# Editing a minibinder against the CiaH kinase domain

The starting design was a 64-residue minibinder that laid two helices against the histidine kinase domain of CiaH, a sensor protein from Streptococcus pneumoniae. All structures and binding outcomes here were estimated computationally, and none was measured.

Target sequence: NASHELRTPLAVLQNRLETLFRKPEATIMDVSESIASSLEEVRNMRFLTTSLLNLARRDDGIKPELAEVPTSFFNTTFTNYEMIASENNRVFRFENRIHRTIVTDQLLLKQLMTILFDNAVKYTEEDGEIDFLISATDRNLYLLVSDNGIGISTEDKKKIFDRFYRVDKARTRQKGGFGLGLSLAKQIVDALKGTVTVKDNKPKGTIFEVKIAIQT

Starting binder sequence: SFTDEDFPARALAAMILILQRRAAREAAGREDSDEDEEADQKLLGERIDETTRDYREAQRRARQ

Computed backbone of the complex, before any changes:
Amino acid sequence: NASHELRTPLAVLQNRLETLFRKPEATIMDVSESIASSLEEVRNMRFLTTSLLNLARRDDGIKPELAEVPTSFFNTTFTNYEMIASENNRVFRFENRIHRTIVTDQLLLKQLMTILFDNAVKYTEEDGEIDFLISATDRNLYLLVSDNGIGISTEDKKKIFDRFYRVDKARTRQKGGFGLGLSLAKQIVDALKGTVTVKDNKPKGTIFEVKIAIQT
Amino acid sequence: SFTDEDFPARALAAMILILQRRAAREAAGREDSDEDEEADQKLLGERIDETTRDYREAQRRARQ
């Protein structure tokens, strides 16, 4: 049954790749870019489907998958984000103020951080700046995600976490994903018994403030 | 029954359906309109919600 449901997605990817071979005037660079774009789309779909499953398991009374999360988890994750941002011509900086092991759902936390990172890359321009600051008390983890991108209007801030809501319809429509990212982040934060809010950065850009419950 | 492997397969199938609809409009030389996007979003949402409900129901039955 699962193999049948995967045949159509694989056929679509195969057809897209075969279309590349039908472009006789395409340069090596054009083909490489199209392949990279297709791989990114597949990775995004895998990420979203995995995230949706993890939320479905937890919302129906299935125990959260609590784990001891060492400080090295954050440093490793943020160093990886730094490399990804550099490959996309963005400057990523982080400060990890967590100096002890905490207990939380590490998988959901990583998914949340990844969504906010991808959002920041998407809405900053070349040479844009992204900052992650993470800290913890005995009861809460705090994550501050700042960018110097295009910002979010007051009206959009009211809707930014709604399913399928898009800040820049022209950009999203042209090369749109599925419009699930920030609504999924909100669902993850809710599952972790936290809050997420958004405000302006100065002189421009956006700040996402996340608070989630943890144990020590 | 409905396993942890079935959920991501159905969610992925829904996403691929949206990609197919976008590709069909592109092949026909049509630009995506707001109405096309709203229809795609509604379809995707309905399929994800249905998948989630089916998964949760199957999990409840398995625990009985």
């Amino acid at each position: 049954n699962a193999s049948h449901e995967l045949r159509t997605p694989l056929a679509v990817l195969q057809n897209r790749l075969e279309t590349l071979f039908r472009k006789p005037e395409a340069t090596i660079m054009d083909v490489s870019e199209s392949i990279a774009s297709s791989l990114e789309e597949v990775r995004n779909m895998r990420f979203l489907t995995t995230s949706l499953l993890n939320l479905a398991r937890r919302d129906d009374g299935i125990k959260p998958e609590l784990a001891e999360v060492p400080t090295s988890f954050f440093n490793t994750t943020f160093t990886n984000y730094e490399m990804i941002a550099s490959e996309n011509n963005r400057v990523f900086r982080f400060e990890n103020r967590i100096h002890r092991t905490i207990v939380t759902d590490q998988l959901l936390l990583k998914q949340l951080m990844t969504i906010l990172f991808d959002n920041a890359v998407k809405y900053t321009e070349e040479d844009g700046e992204i900052d992650f600051l993470i800290s913890a008390t005995d009861r809460n983890l705090y994550l501050l995600v700042s960018d110097n991108g295009i910002g979010i209007s007051t009206e959009d801030k009211k809707k930014i976490f709604d399913r399928f809501y898009r800040v820049d319809k022209a950009r999203t429509r042209q090369k749109g994903g599925f419009g699930l990212g920030l609504s999924l982040a909100k669902q993850i934060v809710d599952a972790l018994k936290g809050t997420v809010t958004v405000k302006d950065n100065k002189p421009k850009g956006t700040i996402f403030e996340v608070k989630i419950a943890i144990q020590t | 029954s409905f396993t942890d492997e079935d959920f991501p397969a159905r969610a992925l199938a829904a996403m691929i359906l949206i990609l197919q609809r976008r590709a069909a409009r592109e092949a026909a030389g049509r630009e995506d309109s707001d109405e096309d996007e709203e229809a795609d979003q509604k379809l995707l949402g309905e399929r994800i919600d249905e998948t989630t409900r089916d998964y949760r129901e199957a999990q409840r039955r398995a625990r009985q």

The binder's first helix, through residues such as Phe7 and Met15, rested on the target helix running from Met45 to Ala56 and reached the target's Phe178. Its second helix lay against the target's Phe164 and Phe178, with salt bridges at the edges. Each trial was compared with the reference, the best design up to that point.

## Trial 1: glutamate 37 to aspartate

Changing glutamate 37 to aspartate was computed to leave binding level with the reference. The shorter acid, on the second helix, kept its salt bridge to the target's Arg166 and added one to Lys169, while binder Asp34 lost its bridge to target Arg173. The edit was not kept.

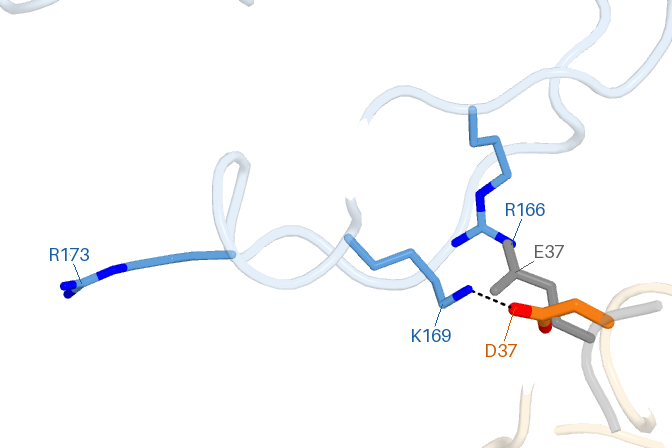
Glutamate 37 to aspartate near the target's Arg166, Lys169 and Arg173, with the old side chain gray, the new one orange and target residues blue. In every panel, a dashed line is a polar contact in that particular model; only those that persist from model to model count as bonds in the text.

## Trial 2: alanine 9 to methionine, arginine 10 to glutamine

With alanine 9 changed to methionine and arginine 10 to glutamine, predicted binding was on par with the reference. On the first helix, Met9 still touched the target's Leu6 but no longer Ala2, and Gln10 gave up the contact with target Glu5. Neither edit was retained.

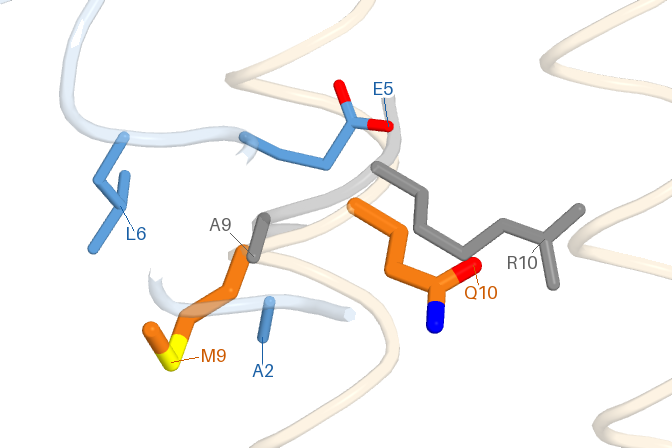
Alanine 9 to methionine and arginine 10 to glutamine, with the target's Ala2, Glu5 and Leu6.

## Trial 3: arginine 10 to glutamine

Alone, arginine 10 to glutamine looked like a wash in the model and was set aside. The contact with the target's Glu5 vanished again, so it probably contributed little.

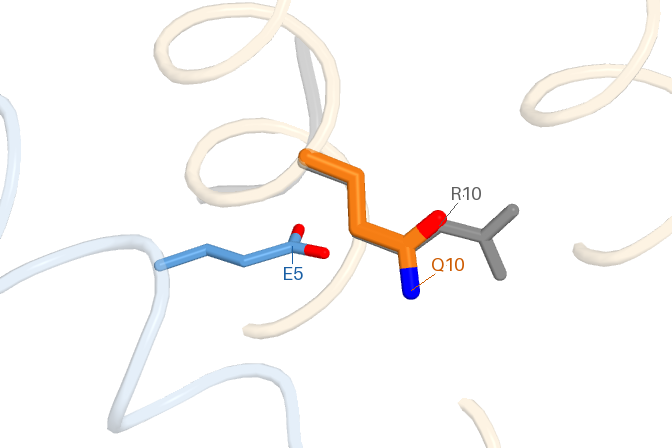
Arginine 10 to glutamine beside the target's Glu5.

## Trial 4: alanine 13 to serine, aspartate 34 to leucine

Predictions for alanine 13 to serine with aspartate 34 to leucine suggested unchanged binding. Serine, like alanine, only grazed the target's Glu5 and Pro9. Leucine forfeited the salt bridge to target Arg173, which appeared dispensable. The starting design remained the reference.

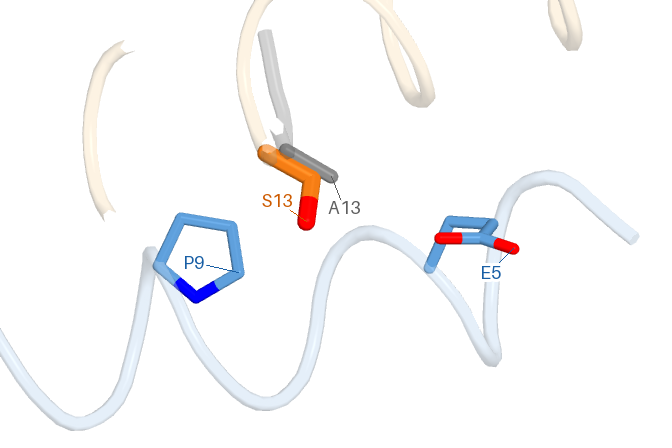
Alanine 13 to serine beside the target's Glu5 and Pro9.

## Trial 5: leucine 12 to glutamate, leucine 19 to glutamine

Leucine 12 to glutamate with leucine 19 to glutamine was computed to improve binding. Leu12 had touched only the target's Met45; glutamate kept that contact, formed a salt bridge with Arg46 and hydrogen-bonded to Thr49. Further along the first helix, Gln19 left the target's Met45 but stayed against Phe178 and hydrogen-bonded to Glu41.

Both leucines had sat within reach of polar groups they could not satisfy, which plausibly explained the gain, though neither edit was tested alone. The pair was carried into the new reference.

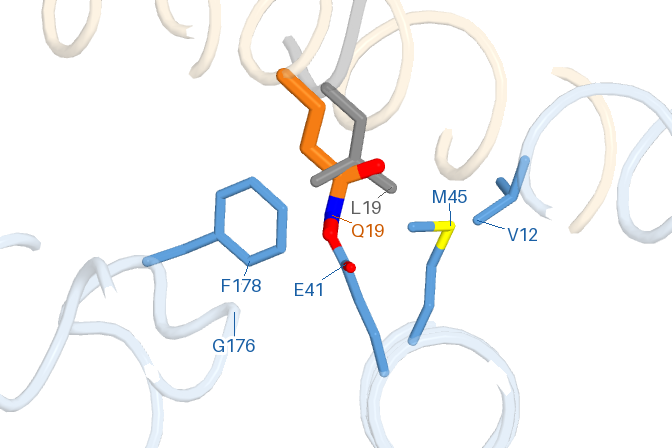
Leucine 19 to glutamine among the target's Val12, Glu41, Met45, Gly176 and Phe178.

## Trial 6: alanine 11 to valine

Alanine 11 to valine was predicted to bind more tightly than the reference. Both side chains sat against the target's Thr49, but valine's extra methyl groups probably filled the space better. On the second helix, binder Ile48 also gained contact with target Leu180. Valine joined the reference.

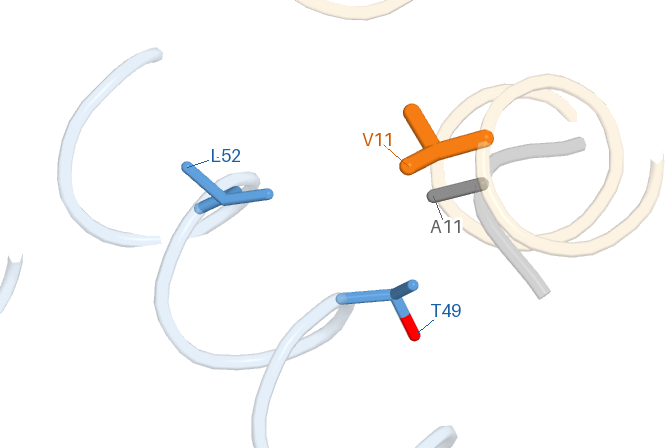
Alanine 11 to valine beside the target's Thr49 and Leu52.

## Trial 7: leucine 44 to phenylalanine, glutamine 59 to valine

Leucine 44 to phenylalanine with glutamine 59 to valine looked like a large step backward in the model, and both were dropped. Phe44 kept leucine's contacts with the target's Phe164 and Phe178 and reached Leu180. However, binder Ile48 lost target Leu180, binder Ile16 lost target Met45, and binder Glu12 lost its hydrogen bond to target Thr49.

Position 59 made no lasting target contact either way. Crowding by the ring was therefore the likelier cause, although valine's poorer fit in a helix could have contributed.

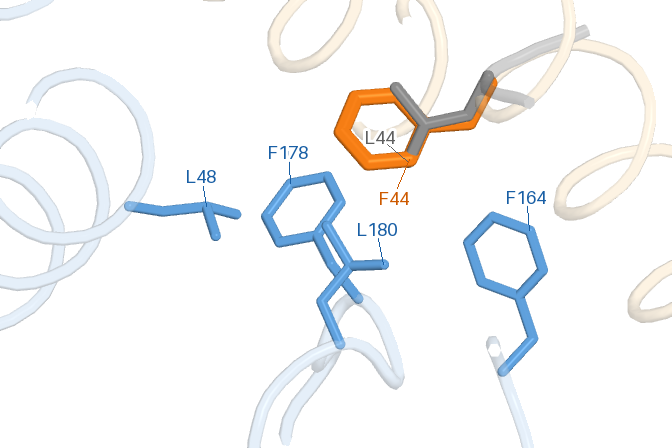
Leucine 44 to phenylalanine among the target's Leu48, Phe164, Phe178 and Leu180.

## Trial 8: proline 8 to glutamine, arginine 56 to valine

Modelling proline 8 to glutamine with arginine 56 to valine suggested no change in binding. Where proline had hardly met the target, Gln8 hydrogen-bonded to its Arg46 and Thr50 and lay against Leu53. Val56, on the second helix, lost arginine's salt bridge to target Asp59 and hydrogen bond to the Ala56 backbone, touching only Asp60. Gain and loss may have cancelled, and neither edit was kept.

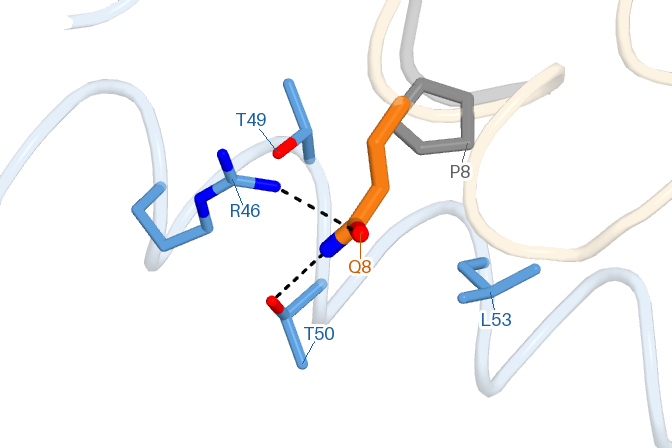
Proline 8 to glutamine near the target's Arg46, Thr49, Thr50 and Leu53.

## Trial 9: arginine 22 to tyrosine

Arginine 22 to tyrosine was flat for computed binding and was not adopted. Arginine had hydrogen-bonded to the backbone of the target's loop residues Gly176 and Gly177, but sat near the like charge of Arg166. Tyrosine gave up both the bonds and the repulsion, settling against target Arg173.

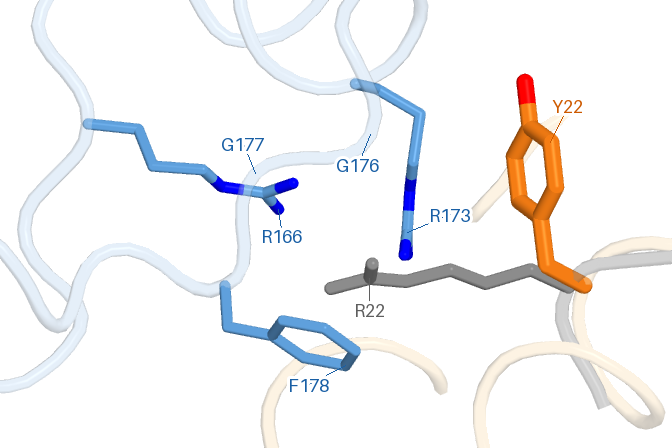
Arginine 22 to tyrosine near the target's Arg166, Arg173, Gly176, Gly177 and Phe178.

## Trial 10: aspartate 34 to tyrosine, aspartate 49 to proline

With aspartate 34 changed to tyrosine and aspartate 49 to proline, predicted binding was far weaker, and the pair was rejected. The binder could not be placed reliably, so no new contacts could be read. Asp34 had no firm partner in the reference, whereas Asp49 bridged to the target's Arg163. Proline, lacking a backbone amide hydrogen, may have disrupted the second helix, though its effect was not isolated.

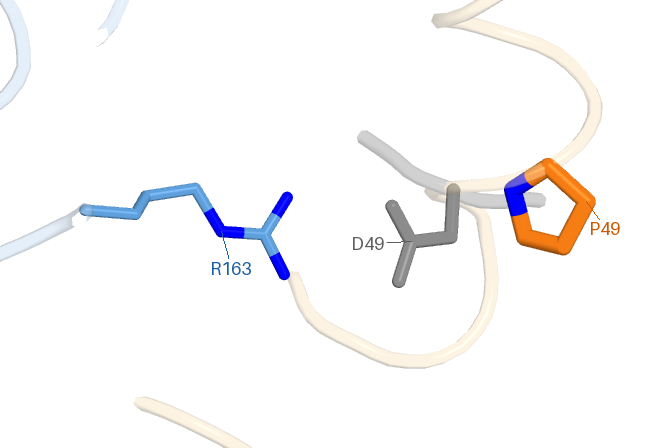
Aspartate 49 to proline, laid onto the earlier design's pose, beside the target's Arg163.

## Trial 11: phenylalanine 7 to isoleucine, methionine 15 to asparagine

Phenylalanine 7 to isoleucine with methionine 15 to asparagine looked like a major setback in the prediction and was discarded. The pose was again too uncertain to interpret. Phe7 had covered the target's Leu52, Leu53 and Ala56, and Met15 had nestled among its Met45, Leu48, Thr49 and Phe178. Shrinking both, and making one polar, presumably undermined the hydrophobic core of the interface.

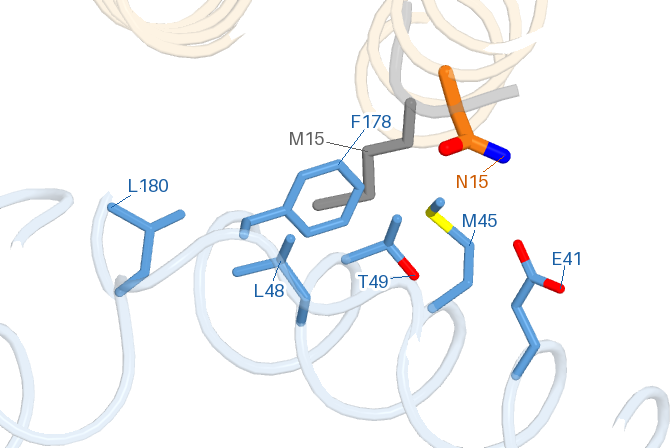
Methionine 15 to asparagine among the target's Glu41, Met45, Leu48, Thr49, Phe178 and Leu180.

## Trial 12: glycine 45 to glutamine

Modelling glycine 45 to glutamine suggested unchanged binding. Glycine had only skimmed the target's Arg163 and Phe164; glutamine hydrogen-bonded to the former and leaned on the latter. Binder Asp49 lost its own bridge to that arginine, however, so one interaction seemed to replace another. Glycine stayed.

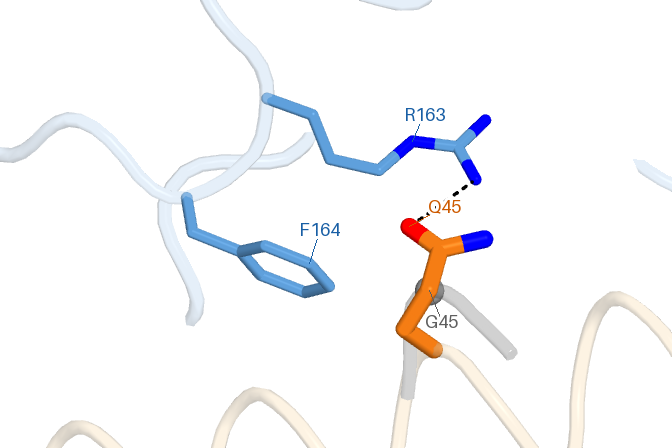
Glycine 45 to glutamine beside the target's Arg163 and Phe164.

## Trial 13: arginine 22 to histidine

Arginine 22 to histidine was computed to be neutral and was not kept. Histidine held no stable contact with the target, suggesting that arginine's backbone hydrogen bonds, set against its repulsion, offered little net benefit.

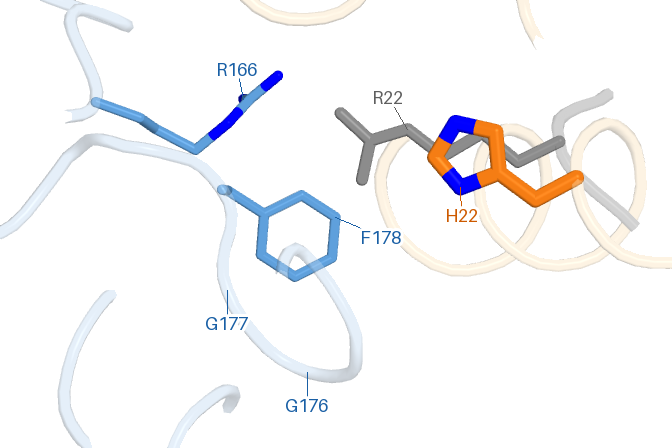
Arginine 22 to histidine near the target's Arg166, Gly176, Gly177 and Phe178.

## Trial 14: glutamine 19 to lysine, arginine 22 to threonine

Glutamine 19 to lysine with arginine 22 to threonine was predicted to match the reference, which stood. In the reference, Gln19 hydrogen-bonded to the target's Gly176 backbone. Lysine lost that bond but lay against target Glu41 and Phe178, its long aliphatic stem perhaps substituting for glutamine's. Thr22 touched the target's Lys175 in place of the loop glycines.

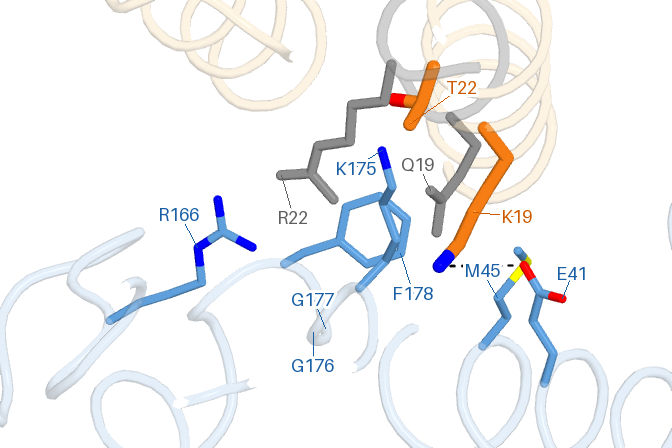
Glutamine 19 to lysine and arginine 22 to threonine, with the target's Glu41, Met45, Arg166, Lys175, Gly176, Gly177 and Phe178.

## Trial 15: glutamate 12 to histidine, arginine 56 to glutamine

Glutamate 12 to histidine with arginine 56 to glutamine looked like a step backward in the model and was dropped. His12 spread over the target's Pro9, Met45, Arg46 and Thr49 and still made hydrogen bonds, but lost the salt bridge to Arg46. Gln56 kept the bond to the target's Ala56 backbone but let go of Asp59 and Asp60. The lost charge pairing probably outweighed the added packing, though the cost could not be assigned to either edit.

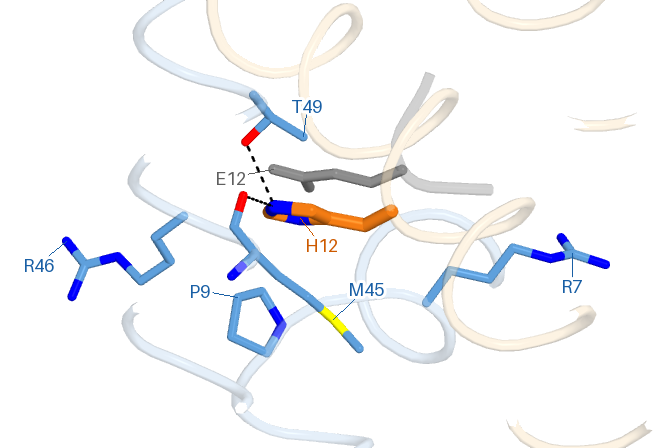
Glutamate 12 to histidine among the target's Arg7, Pro9, Met45, Arg46 and Thr49.

## Trial 16: methionine 15 to valine

Predictions for methionine 15 to valine suggested much poorer binding, so methionine stayed. Valine still touched the target's Met45 and Phe178 but no longer reached Leu48 or Thr49, and neighbouring binder residues Glu12, Ile16 and Gln19 also lost interactions. Hydrophobicity alone was apparently insufficient; the site seemed to need methionine's length and flexibility.

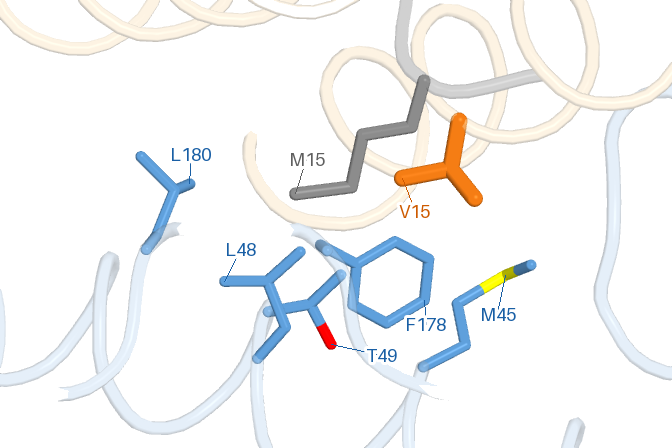
Methionine 15 to valine among the target's Met45, Leu48, Thr49, Phe178 and Leu180.

## What the predictions favored

The best design came from trial 6 and carried alanine 11 to valine, leucine 12 to glutamate and leucine 19 to glutamine. It was predicted to bind far better than the starting design, with a confidently modelled interface.

Final binder sequence: SFTDEDFPARVEAAMILIQQRRAAREAAGREDSDEDEEADQKLLGERIDETTRDYREAQRRARQ

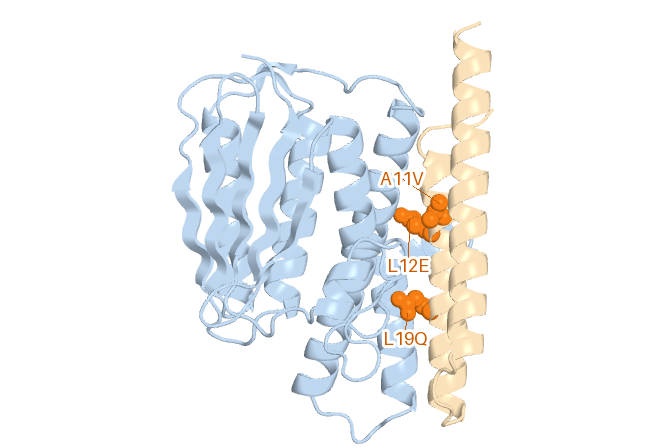
The final complex, with the target pale blue, the binder pale orange and side chains that differ from the start as orange spheres.

The predictions favored a closely fitted hydrophobic core. On the binder, that meant a long, flexible methionine at 15 and valine at 11, supported by Phe7 over the target's Leu52, Leu53 and Ala56, Leu44 against its Phe164 and Phe178, and Ile48 against its Leu52 and Leu180.

Around that core, they favored an acid at binder position 12 facing the target's Arg46, together with a long polar side chain at 19. Binder Arg56 was a sensible partner for target Asp59, while binder positions 10, 22 and 37 tolerated the substitutions tried.

The clearest thing to avoid was shortening Met15. Paired edits also cautioned against an aromatic ring at 44, proline within the second helix, and giving up the charges at 12 and 56 together. Added contacts did not by themselves improve predicted binding, particularly when they came at the expense of existing ones.